# Mutating a nanobody against a plasmid stabilization system protein

The target is a plasmid stabilization system protein: MYHVLISKKAKKFLKNLDFKRRARVLKVLETLEENPIPFRLYDMKKLEGMENAYRIRIGKLRITYELHLNDFLIKVRYIGPREGAYK

The starting nanobody, numbered sequentially rather than by an antibody scheme: EVQLVESGGGVVQPGGSLRLSCVASRINVRSNAMAWYRQTPGNQRDWLATIWSRFFIDYADSVKGRFTVSRDNAKNTVYLQMNSLRPEDTALYYCRDEGGGYWGQGTLVTVSS

Here is the predicted structure of the unmutated complex.
């Protein structure tokens, strides 16, 4: 089981998001604890030029995270619209 | 036919602690945003805390640092650990399934000397 860590900026975005979209995003993050690369369940891709980094698309929102295999960690770097996904 | 049953309320002295339990039926507490509220006579129910996941829990400023929400998925139960209790914490405490809008019947906490 992986441990999910959410960046300060991503947490702030979640707190300002409406209830339904917040619930959808958090359910996706909960899935990552047991299935860290859920290609069958979600619209996602591996990010090129980055080791073990992935993006999941949820409607107009994107989740970007890093998978740290040795530490059993998932670091969520970004949650938000597409324009900020690669910063 | 969702049921939420709170328990663990009682009488406690100022500075004391209590742990409330909310046992859920027909919903999975792991998969739902579960919340605690409280109500004093003549007032609206006040939101206290919501557990969305073990990595995302929100608290009202009035209880932050004193109250802790957790859950036990195997027992389908949500907990409210209340520490450093004050007379103003005296209230009827409710568990709520935020997604479905279901409420429990409440458990009474009285903080008095």

All structures and outcomes here are computed predictions, and none has been confirmed by experiment.

## W52D

What happens when W52, in the binder's CDR2, becomes aspartate? The mutant ranks worse than the starting design, which remains the baseline. The tryptophan lies against target F19, R22, A23 and L26, a largely nonpolar helical patch, and with aspartate the binder cannot be placed reliably. A small charged group is probably a poor substitute for the broad ring, even with an arginine nearby.

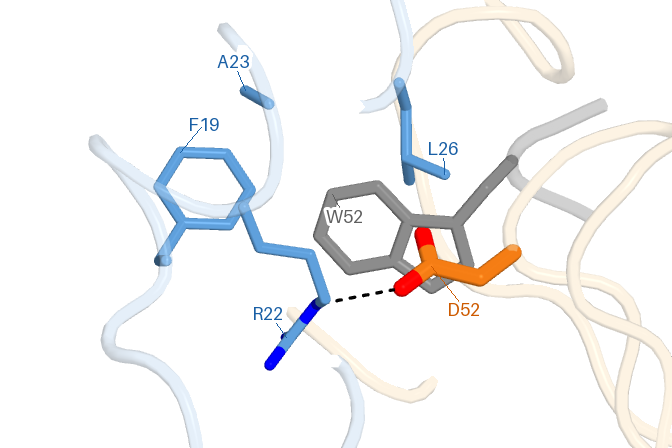
W52D, with the old side chain in gray, the new one in orange and target F19, R22, A23 and L26 in blue. The close-ups each come from a single predicted structure, whose polar contacts are dashed; only those that persist from model to model count as bonds in the text.

## R30K/F55V

How does R30K in CDR1 fare together with F55V in CDR2? The pair ranks about level with the baseline and is not kept. Binder R30 only grazes target E30, and lysine finds no steady partner. Binder F55 covers target V4, I6, L29, E30 and E33, and valine retains all but I6.

The neighbors adjust: binder F56 picks up target I6, S53 reaches target L26, W52 trades target F19 and A23 for K15, and A33 leaves target F19. This repacking may compensate for the smaller side chain.

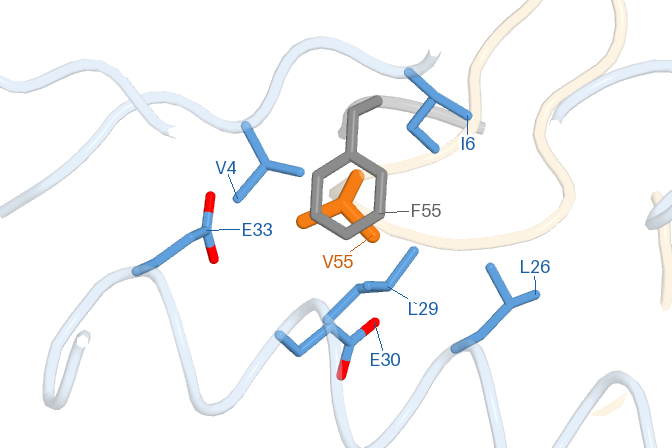
F55V with target V4, I6, L26, L29, E30 and E33.

## R54N/F56H

And two CDR2 mutations, R54N and F56H? The calculation strongly disfavors them. In the baseline, R54 forms a salt bridge with target E33, while F56 sits among target K11, L14, K15 and L26. The mutant, which has no dependable pose, gives up both a charge and a nonpolar ring, so this comparison cannot apportion the blame.

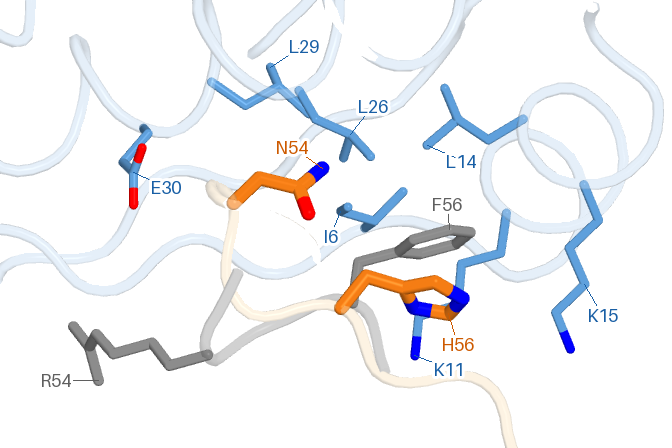
R54N/F56H laid onto the baseline's pose, with target I6, K11, L14, K15, L26, L29 and E30.

## R54K

What does lysine do at binder position 54? R54K scores below the baseline. The positive charge is still there, but the pose is too uncertain to show whether the salt bridge to target E33 survives. Arginine's longer reach and forked hydrogen-bonding group may matter, at least in this background.

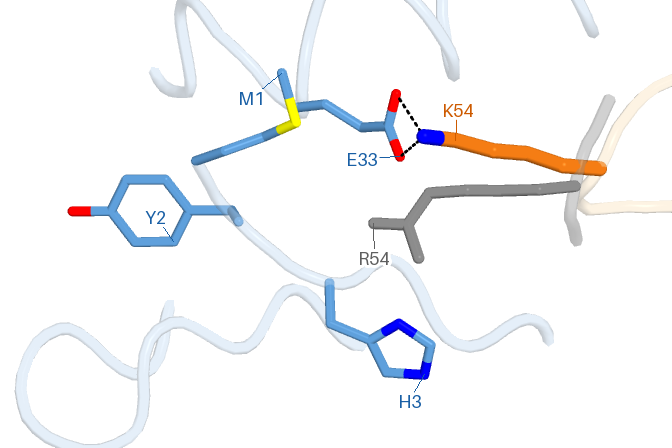
R54K with target M1, Y2, H3 and E33.

## R30Y/R54V

Suppose two binder arginines change together, as R30Y and R54V? This mutant underperforms in silico and yields no trustworthy pose. Valine cannot form the salt bridge with target E33, a plausible cost, but tyrosine also replaces a positive charge near target E30 and may contribute.

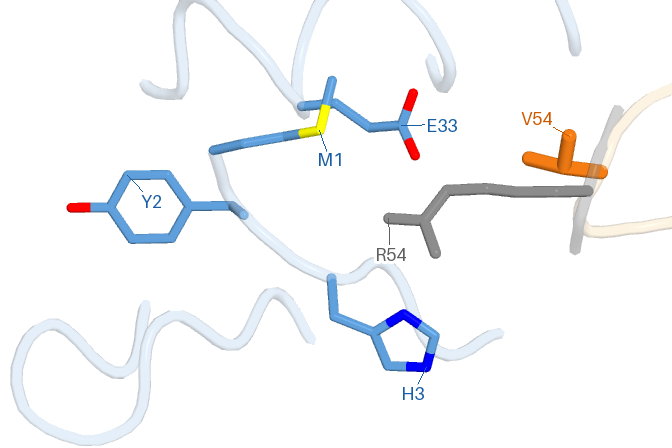
R54V with target M1, Y2, H3 and E33.

## S31N

What comes of S31N in CDR1? The ranking is essentially unchanged, and serine stays. It has no persistent contact with the target, and asparagine merely brushes target K27. Exchanging small polar residues at this edge seems to matter little.

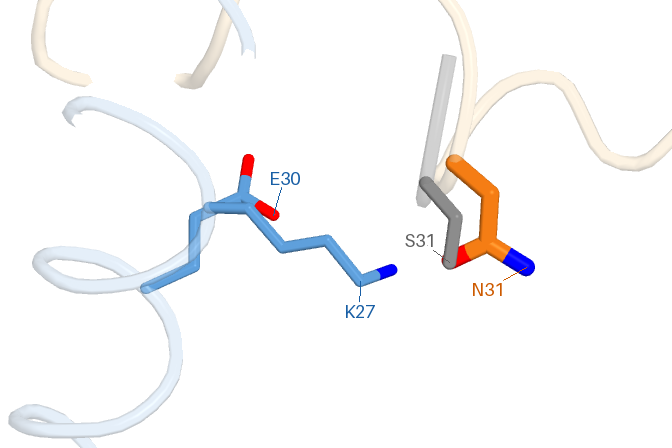
S31N with target K27 and E30.

## F56M/E98I

How does the calculation treat F56M paired with E98I in CDR3? It disfavors the pair and leaves the binder's placement unresolved. Methionine offers a flexible chain where a flat ring meets target L14 and L26, and isoleucine removes an acid that rests against target F19. Both newcomers are hydrophobic, yet either could be responsible.

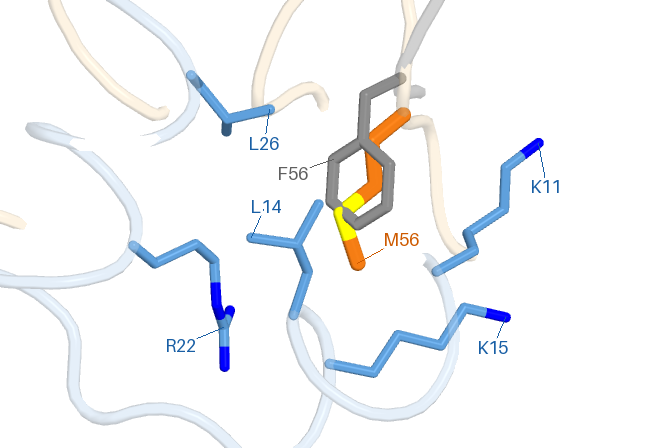
F56M with target K11, L14, K15, R22 and L26.

## M34I/E98L

What about E98L, with M34I in CDR1? The modelled interaction gets weaker, and no clear pose emerges. Binder M34 makes no steady target contact, so any effect there is probably indirect. Leucine might seem a natural partner for target F19, but this pair gives no sign of a benefit.

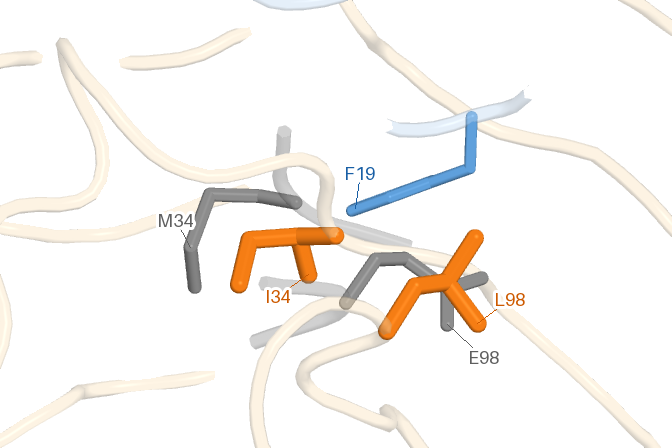
M34I/E98L with target F19.

## G99W

Where does G99W, in CDR3, land? It ranks below the baseline. Glycine just skims target F19, and the prediction cannot settle on a position for the mutant. Tryptophan may crowd the site, or the loop may need glycine's backbone freedom; the contacts do not decide.

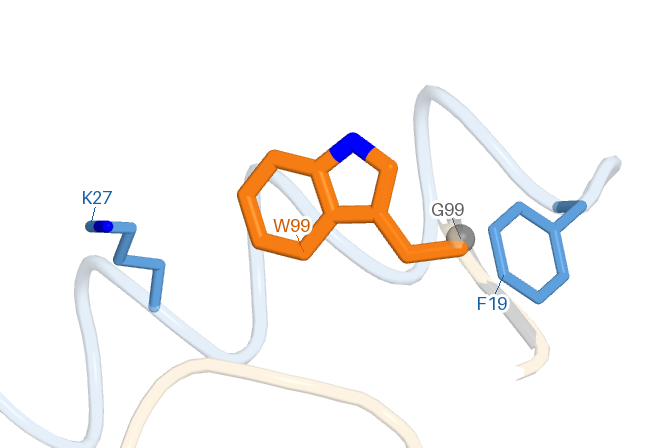
G99W laid onto the baseline's pose, with target F19 and K27.

## F56H

What does F56H do on its own? It ranks far worse, so it needs no help from R54N to produce a large drop. Phenylalanine nestles between target L14 and L26 and the long side chains of K11 and K15. The mutant has no reliable pose, but a smaller, more polar ring presumably suits these carbon-rich surroundings badly.

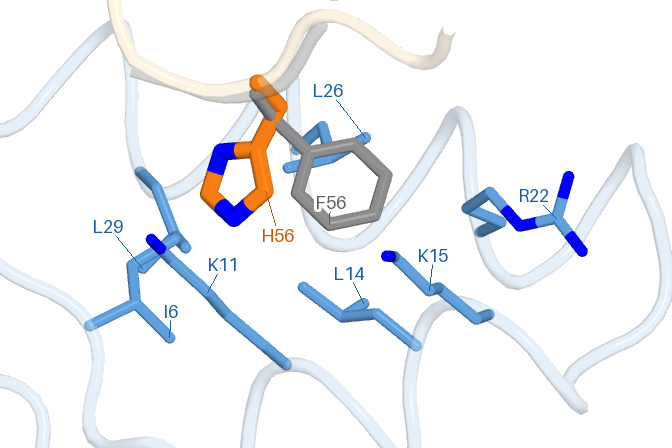
F56H laid onto the baseline's pose, with target I6, K11, L14, K15, R22, L26 and L29.

## A33Y

How does tyrosine compare with alanine at position 33 in CDR1? A33Y underperforms in silico. The alanine's methyl group already meets target F19, so there may be no room for a ring. The mutant's placement is too doubtful to confirm a clash.

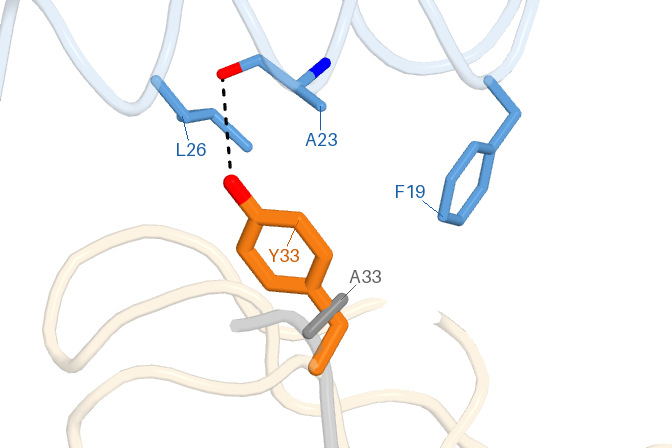
A33Y with target F19, A23 and L26.

## E98A

What if binder E98 alone changes, to alanine? The mutant scores below the baseline, which is still the starting design. Alanine removes the charge and most of the side chain that lies on target F19, and the pose becomes uncertain. Since the isoleucine and leucine mutants also fall behind, the acid itself may be useful.

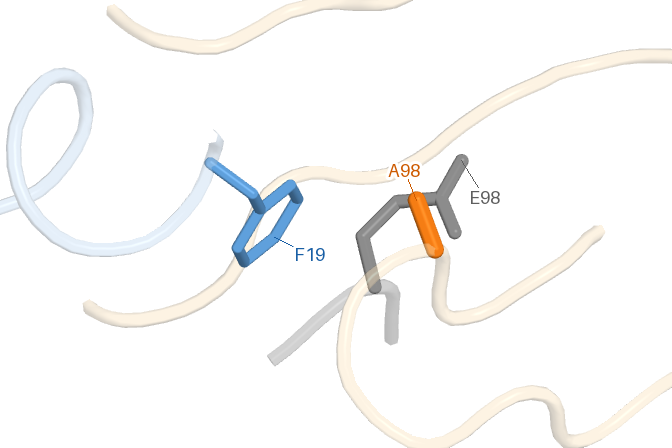
E98A with target F19.

## F55Y/E98D

What follows from F55Y in CDR2 with E98D in CDR3? This mutant ranks far better and becomes the new baseline. The shorter acid keeps its contact with target F19 and adds a salt bridge to target R22. Tyrosine lies against target H3, on a strand, in place of phenylalanine's contacts with V4, I6, L29, E30 and E33.

The whole pose shifts. Binder R30 settles against target E30, S31 against target K27 and W52 against target K15. Meanwhile W52 leaves target F19 and A23, and binder A33 also parts from F19. The new charge pair is an attractive explanation, but neither mutation is tested alone, so the credit belongs to the combination.

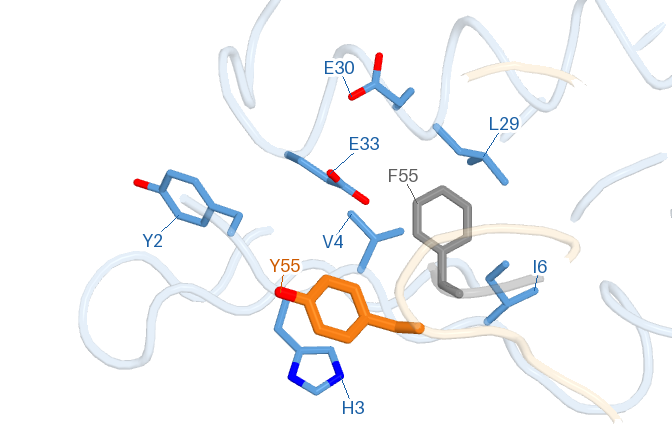
F55Y with target Y2, H3, V4, I6, L29, E30 and E33.

## D98M

On this baseline, what is the effect of D98M? The modelled interaction gets much weaker, with no convincing pose. Methionine could in principle cover target F19, but it cannot replace aspartate's salt bridge to target R22. That fits the pattern at position 98, where every mutant with a nonpolar residue loses ground.

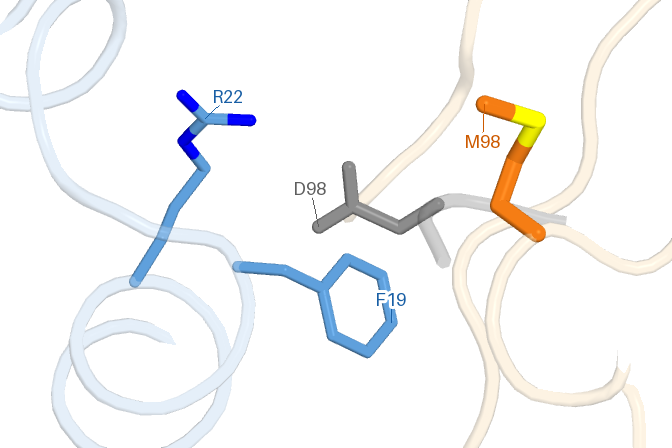
D98M with target F19 and R22.

## R30N

How does the binder respond to R30N? It scores far below the baseline and can no longer be positioned with confidence. In the shifted pose, R30 lies against target E30 and forms a salt bridge with it, which short, neutral asparagine cannot do. Positive charge probably matters here, consistent with the lysine tolerated in R30K/F55V.

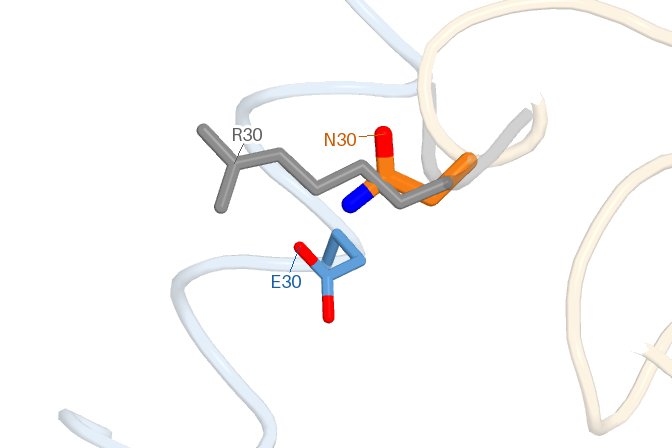
R30N laid onto the baseline's pose, with target E30.

## S31G/Y55M

And S31G combined with Y55M? The pair is heavily disfavored by the calculation, and its pose is undetermined. Glycine removes the side chain at the contact with target K27 and may loosen CDR1, while methionine removes the ring beside target H3. Their effects cannot be separated.

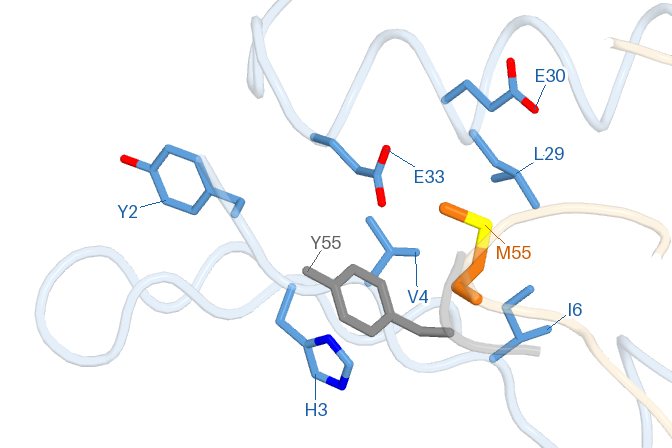
Y55M with target Y2, H3, V4, I6, L29, E30 and E33.

## S53T

What does S53T bring to CDR2? It outperforms the baseline in silico and is carried forward alongside F55Y/E98D. Serine only brushes target I6, whereas threonine also reaches lightly toward target L26 and L29. Its extra methyl group may fill a little space beside this hydrophobic patch, although such faint contacts are only a partial explanation.

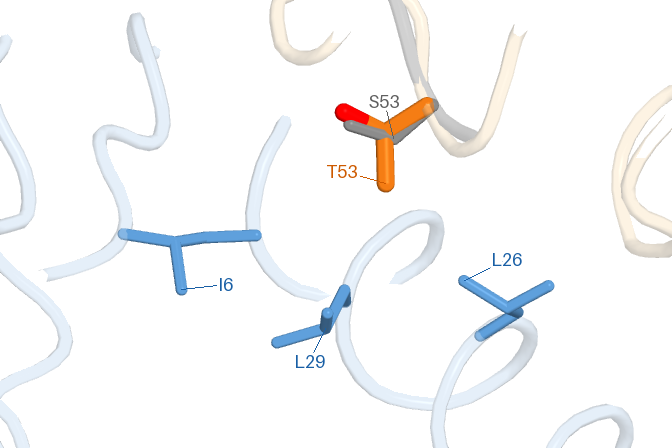
S53T with target I6, L26 and L29.

## N32M/R54K

How does R54K fare in this background, joined by N32M in CDR1? The mutant scores about the same as the baseline and is not adopted. Binder N32 grazes target A23 and L26, while methionine rests on target F19. Lysine reduces the salt bridge with target E33 to a glancing contact, and binder Y55 loses the contact it has by now with E33. A gain at position 32 may offset a loss at 54, or this background may simply tolerate lysine better.

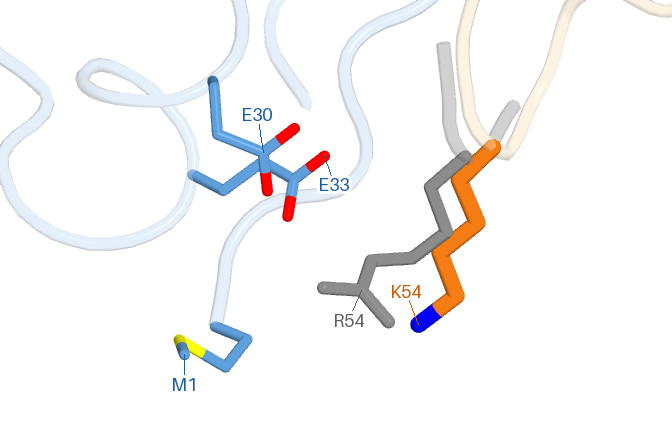
R54K with target M1, E30 and E33.

## What does this target want from a binder?

The best design carries S53T/F55Y/E98D and ranks far better than the start: EVQLVESGGGVVQPGGSLRLSCVASRINVRSNAMAWYRQTPGNQRDWLATIWTRYFIDYADSVKGRFTVSRDNAKNTVYLQMNSLRPEDTALYYCRDDGGGYWGQGTLVTVSS

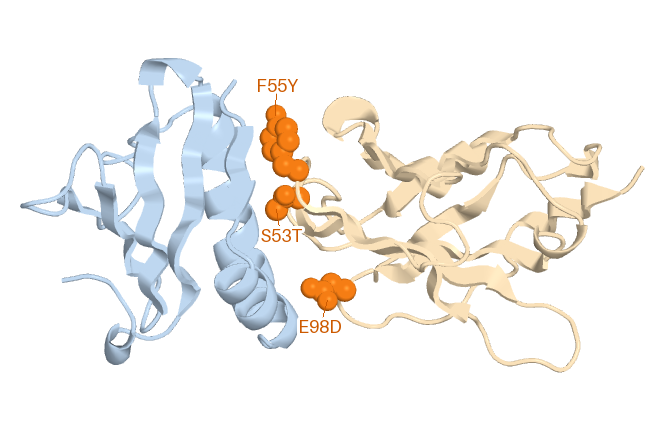
The final complex, with the target in pale blue, the binder in pale orange and the side chains of S53T, F55Y and E98D as orange spheres.

The predictions favor an aromatic CDR2. In the confidently modelled final complex, binder W52 lies against target K15 and R22, Y55 against target H3, V4 and E33, and F56 against target I6, K11, L14 and K15. Tryptophan at 52 and phenylalanine at 56 are the best residues tried there. Position 55 seems more permissive, at least in the starting pose, and tyrosine's advantage appears only together with E98D. At 53, threonine is preferred to serine.

Around these rings, the predictions favor complementary charges. Binder D98 pairs with target R22 while touching F19, and binder R54 pairs with target E33. A positive residue at binder position 30 also appears valuable, although R30 is not among the final model's main contacts, and binder S31 rests on target K27. Binder D58 forms a salt bridge with target K15, and framework R71 and N73 meet target E30 through a salt bridge and a hydrogen bond, respectively, though no mutation tests these three.

The calculation argues against aspartate at 52, histidine at 56, nonpolar residues at 98 and bulky rings at 33 or 99. Every mutant that removes the positive charge at 30 or 54 also ranks worse, though most carry a second mutation. What it favors here are modest changes that keep the rings and charges while adjusting their fit.